# Changing a minibinder against adapter protein MecA 1/2

The target was adapter protein MecA 1/2 from Salibacterium.

Target sequence: MELYTWPEDRVKILINKEELFENGLDLHQGFISNHEAELFFSKLLHTICNHFNWNTDIQIDAEIRESEQDAIFLIIDCLDEKGNKLKQEQSISPYSILFRFAREEDVLTFAKRSEIYGLTGGTFIFFYPCYYLLFDPFLFENSDKIIMLLEEYGERSPLNPDYIREKGKIISNDSALQFISTKFE

Starting binder: MAEVEEAVARLRSPRSRERVRREAAEGPLERITITRVRARDGSRRWRVTLWYRRDEGLHFRIMLVD

Predicted structure:
Amino acid sequence: MELYTWPEDRVKILINKEELFENGLDLHQGFISNHEAELFFSKLLHTICNHFNWNTDIQIDAEIRESEQDAIFLIIDCLDEKGNKLKQEQSISPYSILFRFAREEDVLTFAKRSEIYGLTGGTFIFFYPCYYLLFDPFLFENSDKIIMLLEEYGERSPLNPDYIREKGKIISNDSALQFISTKFE
Amino acid sequence: MAEVEEAVARLRSPRSRERVRREAAEGPLERITITRVRARDGSRRWRVTLWYRRDEGLHFRIMLVD
Repeated sequence: MELYTWPEDRVKILINKEELFENGLDLHQGFISNHEAELFFSKLLHTICNHFNWNTDIQIDAEIRESEQDAIFLIIDCLDEKGNKLKQEQSISPYSILFRFAREEDVLTFAKRSEIYGLTGGTFIFFYPCYYLLFDPFLFENSDKIIMLLEEYGERSPLNPDYIREKGKIISNDSALQFISTKFE
Repeated sequence: MAEVEEAVARLRSPRSRERVRREAAEGPLERITITRVRARDGSRRWRVTLWYRRDEGLHFRIMLVD
């Protein structure tokens, strides 16, 4: 299972064809047995809780979506025992850069032009009146070119990233570049 | 409907029974399963899984109740 954060404090999980078969899951017929279903749910819940370091049991709402690559995506809302939506918290890399954009379309144009670099991750935030992208460009081979492209559409912000995450509206956490790329498909 | 009532009858808490009934009524319920599990705090609880058939595809909900 590959886990991604998704907008509105959701989780996206990619399950490839081989994992579907190994877990006895058929999207049209369901699970082969209740035993296999229970093993899958236990693994799913464990994977989510470990990723976010949640020490409590959770409840979930999951939507199943098919992928063209013979895989599925689960779009998951995570809830506490009382049914309240759980907030996602992420550590900020010490090399993460906070970039400010005046308009949402500038972020989208950056995302389109940066597709060739295979960028992933990051946090996309709205803090009136600007949009912010927080990520570590030095994780990628072409970091100098990526920073240059960021500066074409936005600018480095001197603000504290923790302040922006606390006071802003997080649009996408830890999956911003994937989220922005899929918004126009 | 009888399947939902069979499942909720195993639950101890009236609040849990009503909560499961309410959730089961929200859509075309295809399947409900209930399993005894051990919560992280060591207590024994029920895991209730609800499957819904929707026009967009399958949807499922996993609940933890008493």

Every structure and outcome here came from a model's prediction, and none from an experiment.

## Trial 1: Binder position 59

The first change put arginine in place of His59, which lay on the binder's third strand against the target's Ala62. Set against the starting design, the variant was predicted to bind less well. The binder took a different pose, in which Arg59 had no lasting contact with the target. The contacts did not reveal why it moved.

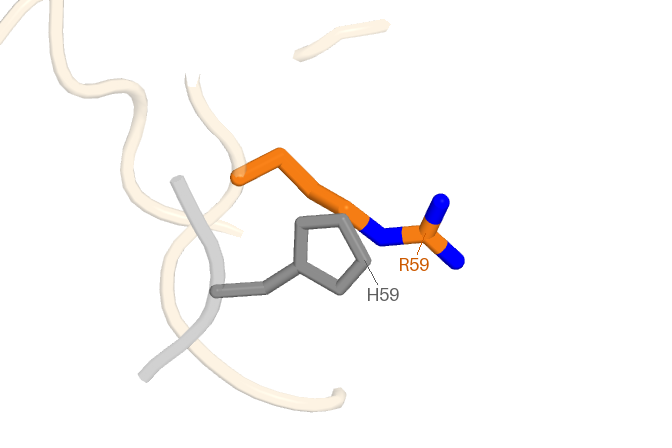
Arginine (orange) in place of His59 (gray), with the old binder overlaid on the new pose and no target residue (otherwise blue) near enough to draw. Only one of the repeated predictions is pictured each time, with dashes for its possible hydrogen bonds; the text follows the consensus of the predictions, so the two can differ.

## Trial 2: Binder positions 40 and 62

Alanine went in place of Arg40, and threonine in place of Ile62. Arg40, in a loop, had rested on the target's Asn55, Thr56 and Asp57. Ile62, on the third strand, had touched the target's Phe41 and Ile60 and paired backbones with the latter.

This sequence bound more loosely in the prediction. The pose changed, leaving Ala40 without a regular partner and Thr62 just grazing the target's Glu155. Shrinking either side chain could have removed an anchor.

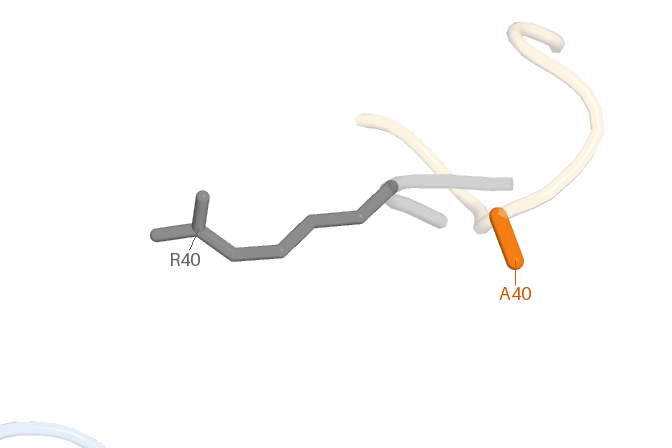
Alanine in place of Arg40, with the old binder overlaid on the new pose and no target residue near enough to draw.

## Trial 3: Binder position 47

Glutamine was tried in place of Arg47, a second-strand residue that formed a salt bridge with the target's Glu38 and a hydrogen bond with its Ser42. Predicted binding went down. Gln47 hydrogen-bonded to Glu38, including its backbone, while the binder's Trp51 lost touch with the target's Ile64. A shorter, neutral side chain was probably a poor substitute beside an acidic residue.

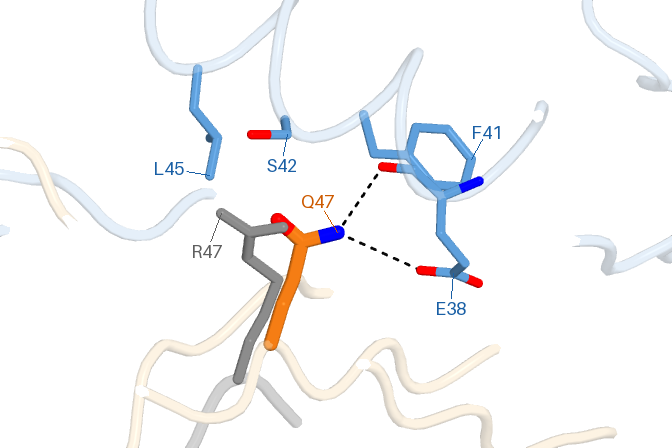
Glutamine in place of Arg47, with the target's Glu38, Phe41, Ser42 and Leu45.

## Trial 4: Binder position 47

Next came serine in place of Arg47, the partner of the target's Glu38 and Ser42. This mutant was expected to bind far less avidly than the current lead, still the starting design. The model could not place it reliably. Serine lacks arginine's charge and even glutamine's reach, so the two trials suggested that a long, positive side chain suited this position.

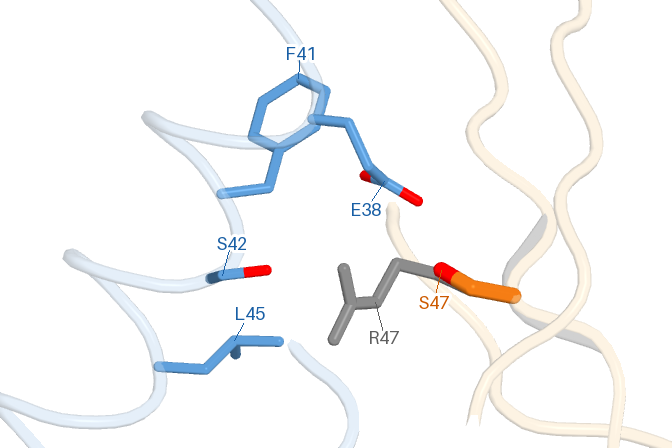
Serine in place of Arg47, overlaid on the earlier pose, with the target's Glu38, Phe41, Ser42 and Leu45.

## Trial 5: Binder position 63

The binder received tyrosine in place of Met63, a third-strand residue that only brushed the target's Gln59. Its computed affinity fell. In a different pose, Tyr63 lay against the target's Phe31, Ser33, Asn34 and Ala37 and hydrogen-bonded to the Phe31 backbone. Those gains presumably did not make up for leaving the original arrangement.

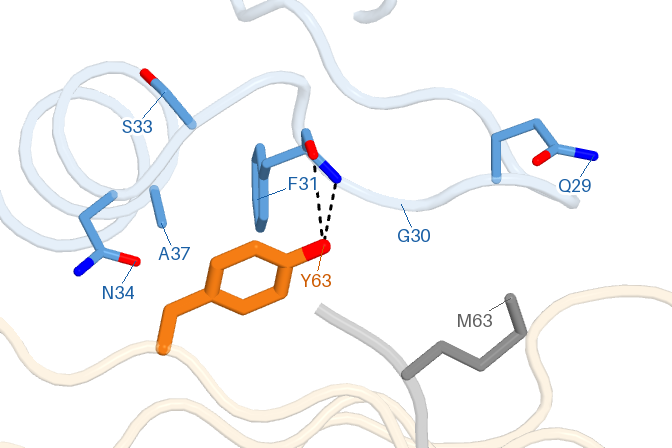
Tyrosine in place of Met63, with the old binder overlaid on the new pose, near the target's Phe31, Ser33, Asn34 and Ala37.

## Trial 6: Binder position 33

Leucine went in place of Thr33, which sat on the first strand and scarcely reached the target's Asn34. Compared with the current lead, the variant showed superior predicted binding, and it became the new lead.

Leu33 settled against the target's Asn34 and Phe41, and the binder's Ile62 picked up the target's Leu45. The longer, nonpolar side chain likely covered the face of this target helix better than threonine had.

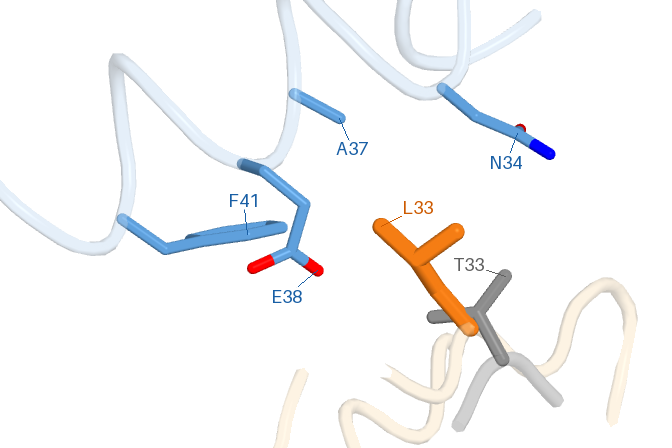
Leucine in place of Thr33, with the target's Asn34, Ala37, Glu38 and Phe41.

## Trial 7: Binder positions 40 and 61

This trial combined glutamate in place of Arg40 with methionine in place of Arg61. Arg40 had lain along the target's loop from Asn55 to Asp57, and Arg61, on the third strand, had formed a salt bridge with the target's Asp61.

The sequence was predicted to bind much more loosely, and no trustworthy pose emerged. Both changes removed a positive charge near a target aspartate, and Glu40 may have added repulsion, but their effects could not be separated.

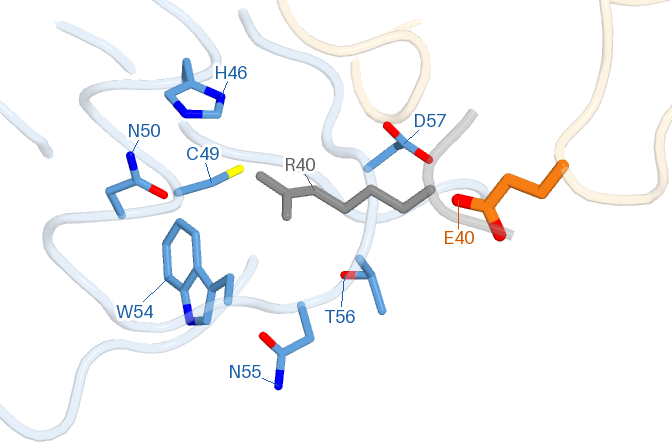
Glutamate in place of Arg40, overlaid on the earlier pose, with target residues including Asn55, Thr56 and Asp57.

## Trial 8: Binder positions 35 and 51

Serine went in place of Thr35, and tyrosine in place of Trp51. On the first strand, Thr35 had touched and hydrogen-bonded to the target's Glu38. On the second, Trp51 had nestled against the target's Phe31, Phe41 and Ile64.

The direction of predicted binding was downward. Ser35 preserved threonine's contacts, whereas Tyr51 kept only Phe31. Lost nonpolar contact was a plausible cause, though neither change was tested alone.

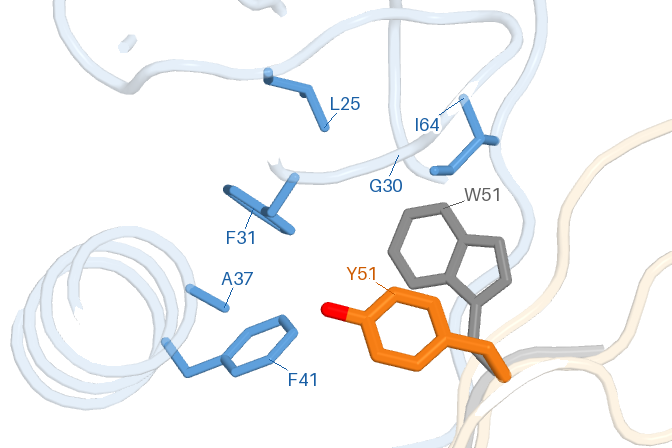
Tyrosine in place of Trp51, with target residues including Phe31, Phe41 and Ile64.

## Trial 9: Binder positions 30, 35 and 61

The changes were leucine in place of Glu30, tryptophan in place of Thr35 and lysine in place of Arg61. Glu30, on the first strand, had hardly touched the target's His28. Thr35 had hydrogen-bonded to the target's Glu38, and Arg61 had made its salt bridge with the target's Asp61.

This mutant was expected to bind more avidly than the current lead, and all three changes were carried forward. Trp35 spread over the target's Glu38 and Phe41, Lys61 touched Asp61 without the salt bridge, and Leu30 found no consistent partner. The binder's Arg47 also gained a hydrogen bond to the backbone of the target's Ile58. The broad indole ring looked the likeliest contributor, though this trial did not isolate it.

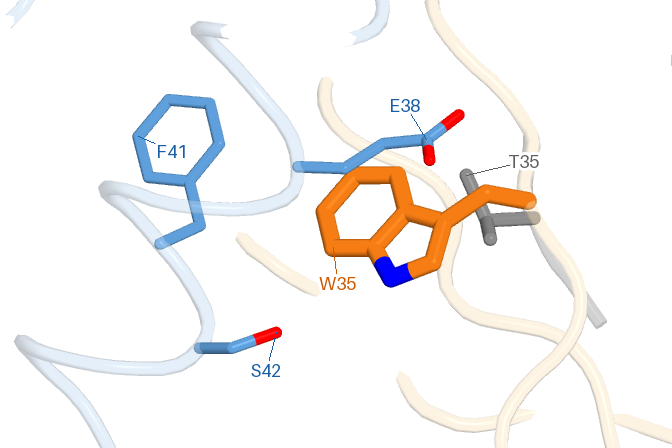
Tryptophan in place of Thr35, with the target's Glu38, Phe41 and Ser42.

## Trial 10: Binder position 35

The binder was given alanine in place of Trp35, which had covered the target's Glu38 and Phe41. Its modelled affinity fell sharply. Ala35 reached only Glu38, the pose shifted, and the binder's Arg47 and His59 lost hydrogen bonds to the target's backbone. As a lone change, this was good evidence that the large ring helped seat the binder on the helix.

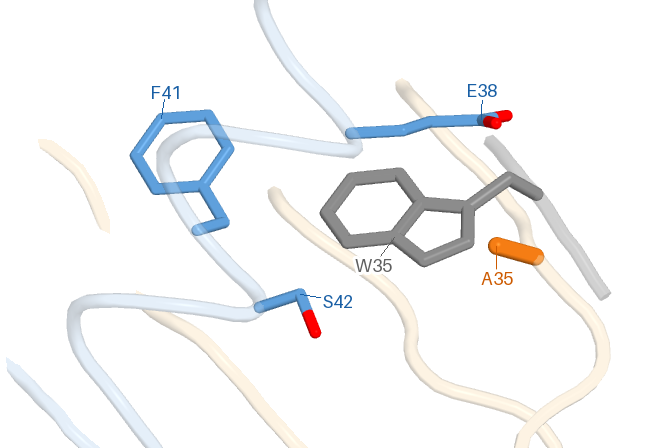
Alanine in place of Trp35, with the target's Glu38, Phe41 and Ser42.

## Trial 11: Binder positions 19, 63 and 64

Leucine went in place of Arg19, glutamate in place of Met63 and phenylalanine in place of Leu64. Arg19, on the second helix, had hydrogen-bonded to the target's Gln59, which Met63 only grazed. Leu64, on the third strand, had bonded to Gln59 through its backbone and touched the target's Asp57 and Glu81.

Against the current lead, predicted binding was far inferior, and the model gave no dependable placement. A lost hydrogen bond, a new negative charge near an acidic surface or crowding by the ring could each have contributed.

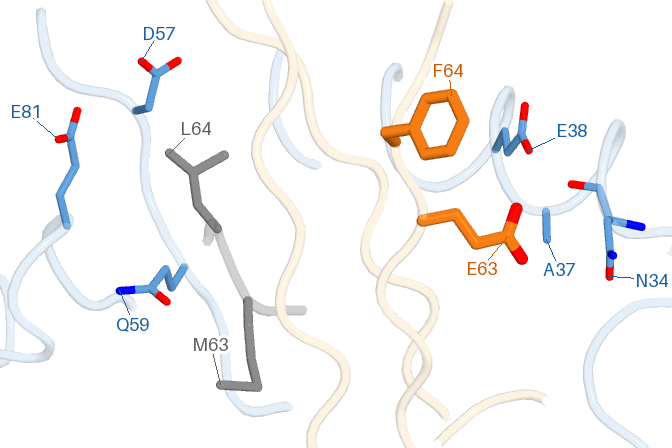
Phenylalanine in place of Leu64 and glutamate in place of Met63, overlaid on the earlier pose, with target residues including Asp57, Gln59 and Glu81.

## Trial 12: Binder positions 33 and 35

This variant had threonine in place of Leu33 and serine in place of Trp35. Leu33 had been resting on the target's Asn34 and Ala37, and Trp35 on its Glu38 and Phe41.

The sequence bound far more loosely in the prediction, with no convincing pose. Small polar side chains probably left the target helix poorly covered, consistent with the single changes in trials 6 and 10.

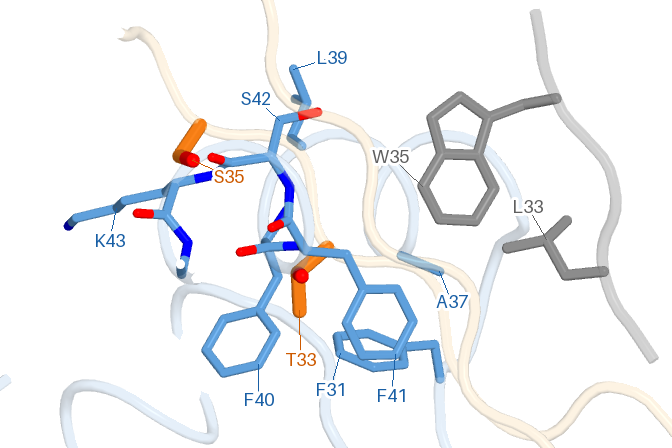
Threonine in place of Leu33 and serine in place of Trp35, overlaid on the earlier pose, with target residues including Phe31, Ala37 and Phe41.

## Trial 13: Binder position 59

Lysine went in place of His59, which by then touched the target's Asp61, Ala62 and Glu63 and hydrogen-bonded to Asp61 and the Ala62 backbone. Predicted binding moved neither clearly up nor down, and the current lead stayed. Lys59 merely skimmed Ala62 and Glu63, while the binder's Ile62 regained a contact with the target's Leu45 that it had lost in trial 9. Histidine's hydrogen bonds appeared dispensable.

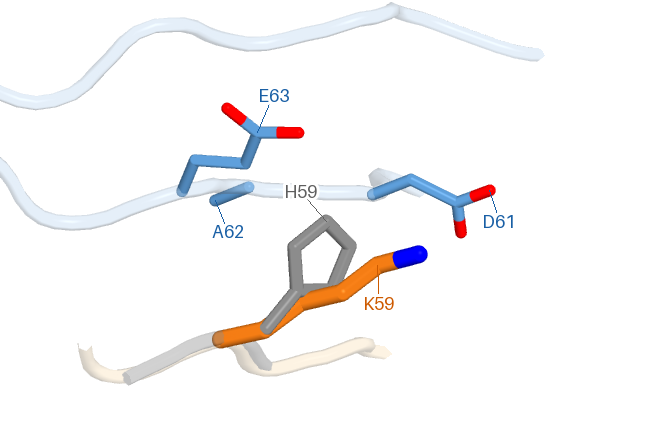
Lysine in place of His59, with the target's Asp61, Ala62 and Glu63.

## Trial 14: Binder position 59

Tyrosine was then tried in place of His59, beside the same target stretch from Asp61 to Glu63. This mutant was expected to bind about as well as the current lead and was not kept. Tyr59 leaned on the target's Glu63, and the binder's Ile62 again reached the target's Leu45. Since lysine and tyrosine were both tolerated, neither charge nor bulk alone explained arginine's result in the starting design.

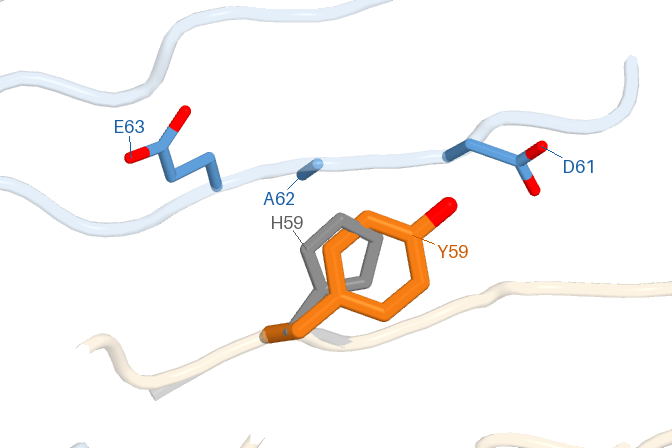
Tyrosine in place of His59, with the target's Asp61, Ala62 and Glu63.

## Trial 15: Binder positions 49 and 51

The second strand received tryptophan in place of Thr49 and phenylalanine in place of Trp51. Thr49 had touched the target's Phe41, and Trp51 its Gly30, Phe31 and Phe41. Computed affinity rose, and the variant became the current lead.

Trp49 lay against the target's Ile32 and Phe41, while Phe51 touched only Gly30. The binder's Arg31 traded a hydrogen bond to the target's Phe31 backbone for bonds to the Gly30 and Ile32 backbones. The smaller ring at 51 may have made room for the larger one at 49, so the credit belonged to the pair.

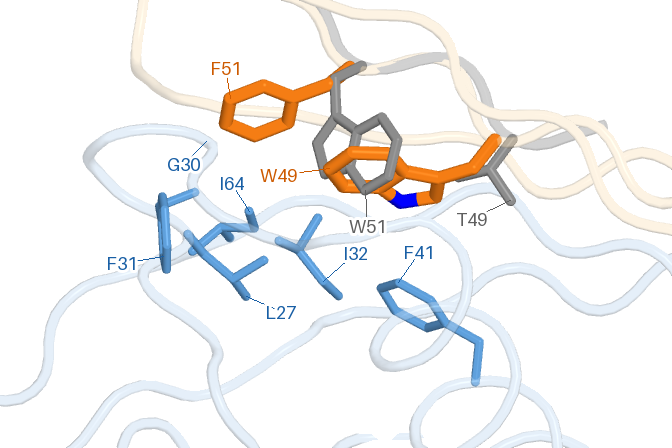
Phenylalanine in place of Trp51 and tryptophan in place of Thr49, with target residues including Gly30, Phe31, Ile32 and Phe41.

## Trial 16: Binder position 62

Threonine was tried alone in place of Ile62, which touched the target's Phe41 and Ile60 and paired backbones with Ile60. Beside the current lead, the variant showed far inferior predicted binding.

Thr62 retained both the pairing and the contact with Ile60 but lost Phe41, and the binder's Arg31 shifted its hydrogen bonding to the target's Asn34. Backbone pairing apparently needed the support of a nonpolar side chain here, which also fitted trial 2.

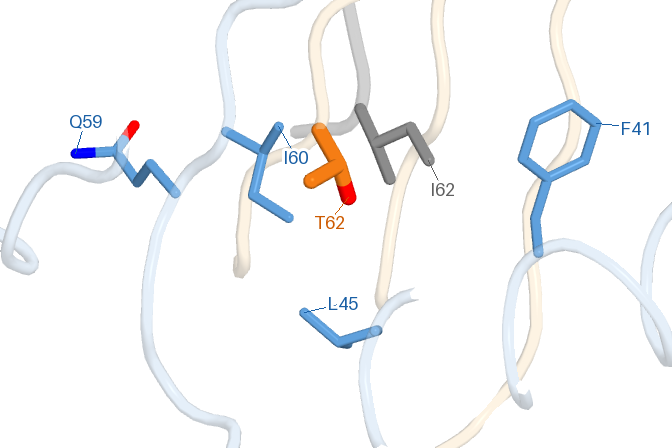
Threonine in place of Ile62, with the target's Phe41, Leu45, Gln59 and Ile60.

## Trial 17: Binder positions 31, 33 and 60

Valine went in place of Arg31, with tyrosine in place of both Leu33 and Phe60. Arg31, on the first strand, had bonded to the backbones of the target's Gly30 and Ile32, and Leu33 by then only skimmed the target from Ile32 to Asn34 and at Ala37. Phe60, on the third strand, had sat among the target's Phe41, Ile60, Ala62, Ile64 and Leu74.

This sequence was predicted to bind more loosely. Val31 made no stable contact, while Tyr33 touched the target's Asn34 and hydrogen-bonded to Glu38. Tyr60 kept its backbone pairing with Ala62, but its ring touched only Phe41 and Ile64. A hydroxyl may have suited that greasy pocket poorly, though the other changes could share the blame.

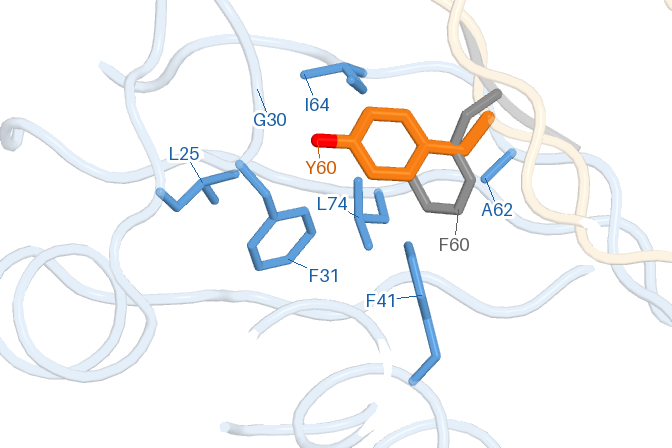
Tyrosine in place of Phe60, with target residues including Phe41, Ala62, Ile64 and Leu74.

## Trial 18: Binder positions 33 and 39

Tyrosine in place of Leu33 was combined with leucine in place of Ala39. Leu33 had lightly touched the target around Asn34, and Ala39, further along the first strand, had just reached the target's Asp57.

Predicted binding went steeply downward. Tyr33 lay against the target's Phe31, Ser33, Asn34 and Ala37 and hydrogen-bonded to the Phe31 backbone, while Leu39 met Asp57. The binder's Arg31, however, lost its hold on the target's Gly30 and Ile32. Tyrosine may have disturbed the fit along that loop, but it was never tested alone.

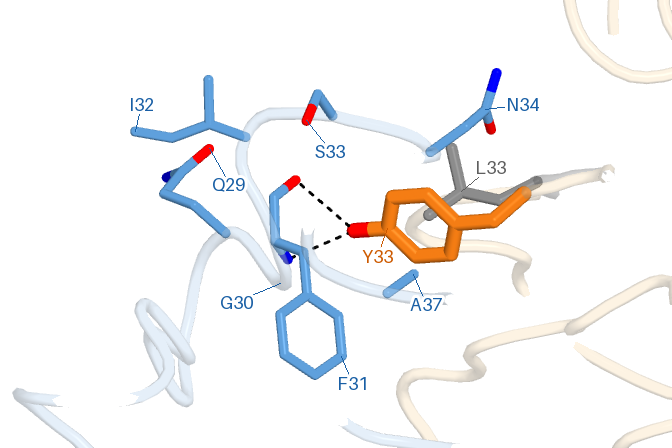
Tyrosine in place of Leu33, with target residues including Phe31, Ile32, Ser33, Asn34 and Ala37.

## The resulting design and what the target favors

The best design was the lead from trial 15, carrying Leu30, Leu33, Trp35, Trp49, Phe51 and Lys61. It was predicted to bind far better than the starting binder, with a confidently modelled interface.

Final binder: MAEVEEAVARLRSPRSRERVRREAAEGPLLRILIWRVRARDGSRRWRVWLFYRRDEGLHFKIMLVD

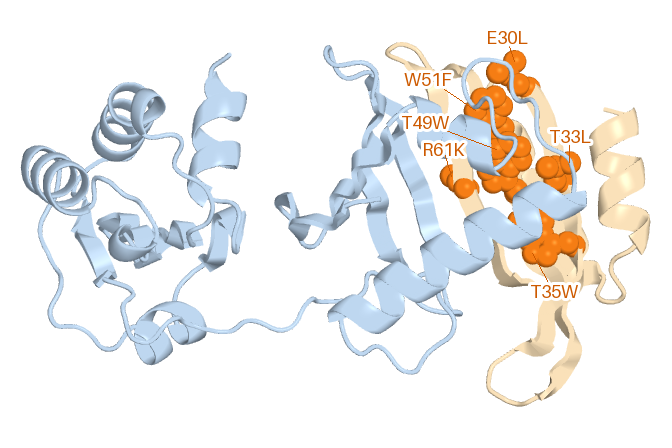
The final complex, with the target in pale blue, the binder in pale orange and side chains that differ from the start as orange spheres.

The predictions favored a binder strand paired with the target's own, through backbone hydrogen bonds from binder positions 58, 60, 62 and 64 to the target's Ile64, Ala62, Ile60 and Gln59. They also favored nonpolar cover around the target's Phe41, supplied by the binder's Trp35, Trp49, Phe60 and Ile62. Single changes supported Trp35, Ile62 and, earlier on, Leu33, while Trp49 was tested only together with Phe51.

Around that core, the model preferred long, positive side chains, most clearly at binder position 47. The binder's Arg19, Arg31 and Arg40 also seemed worth keeping, although each was changed only in combination, and its Arg45 formed an untested salt bridge with the target's Glu81. Binder position 59 accepted histidine, lysine or tyrosine.

The predictions argued against small side chains at binder position 35, threonine at 62, shorter neutral ones at 47, arginine at 59 and tyrosine at 63. Less certainly, they disfavored tyrosine at 33 or 60 and new negative charges near the target's acidic residues. Added contacts tended not to pay when they came with a changed pose or the loss of existing anchors.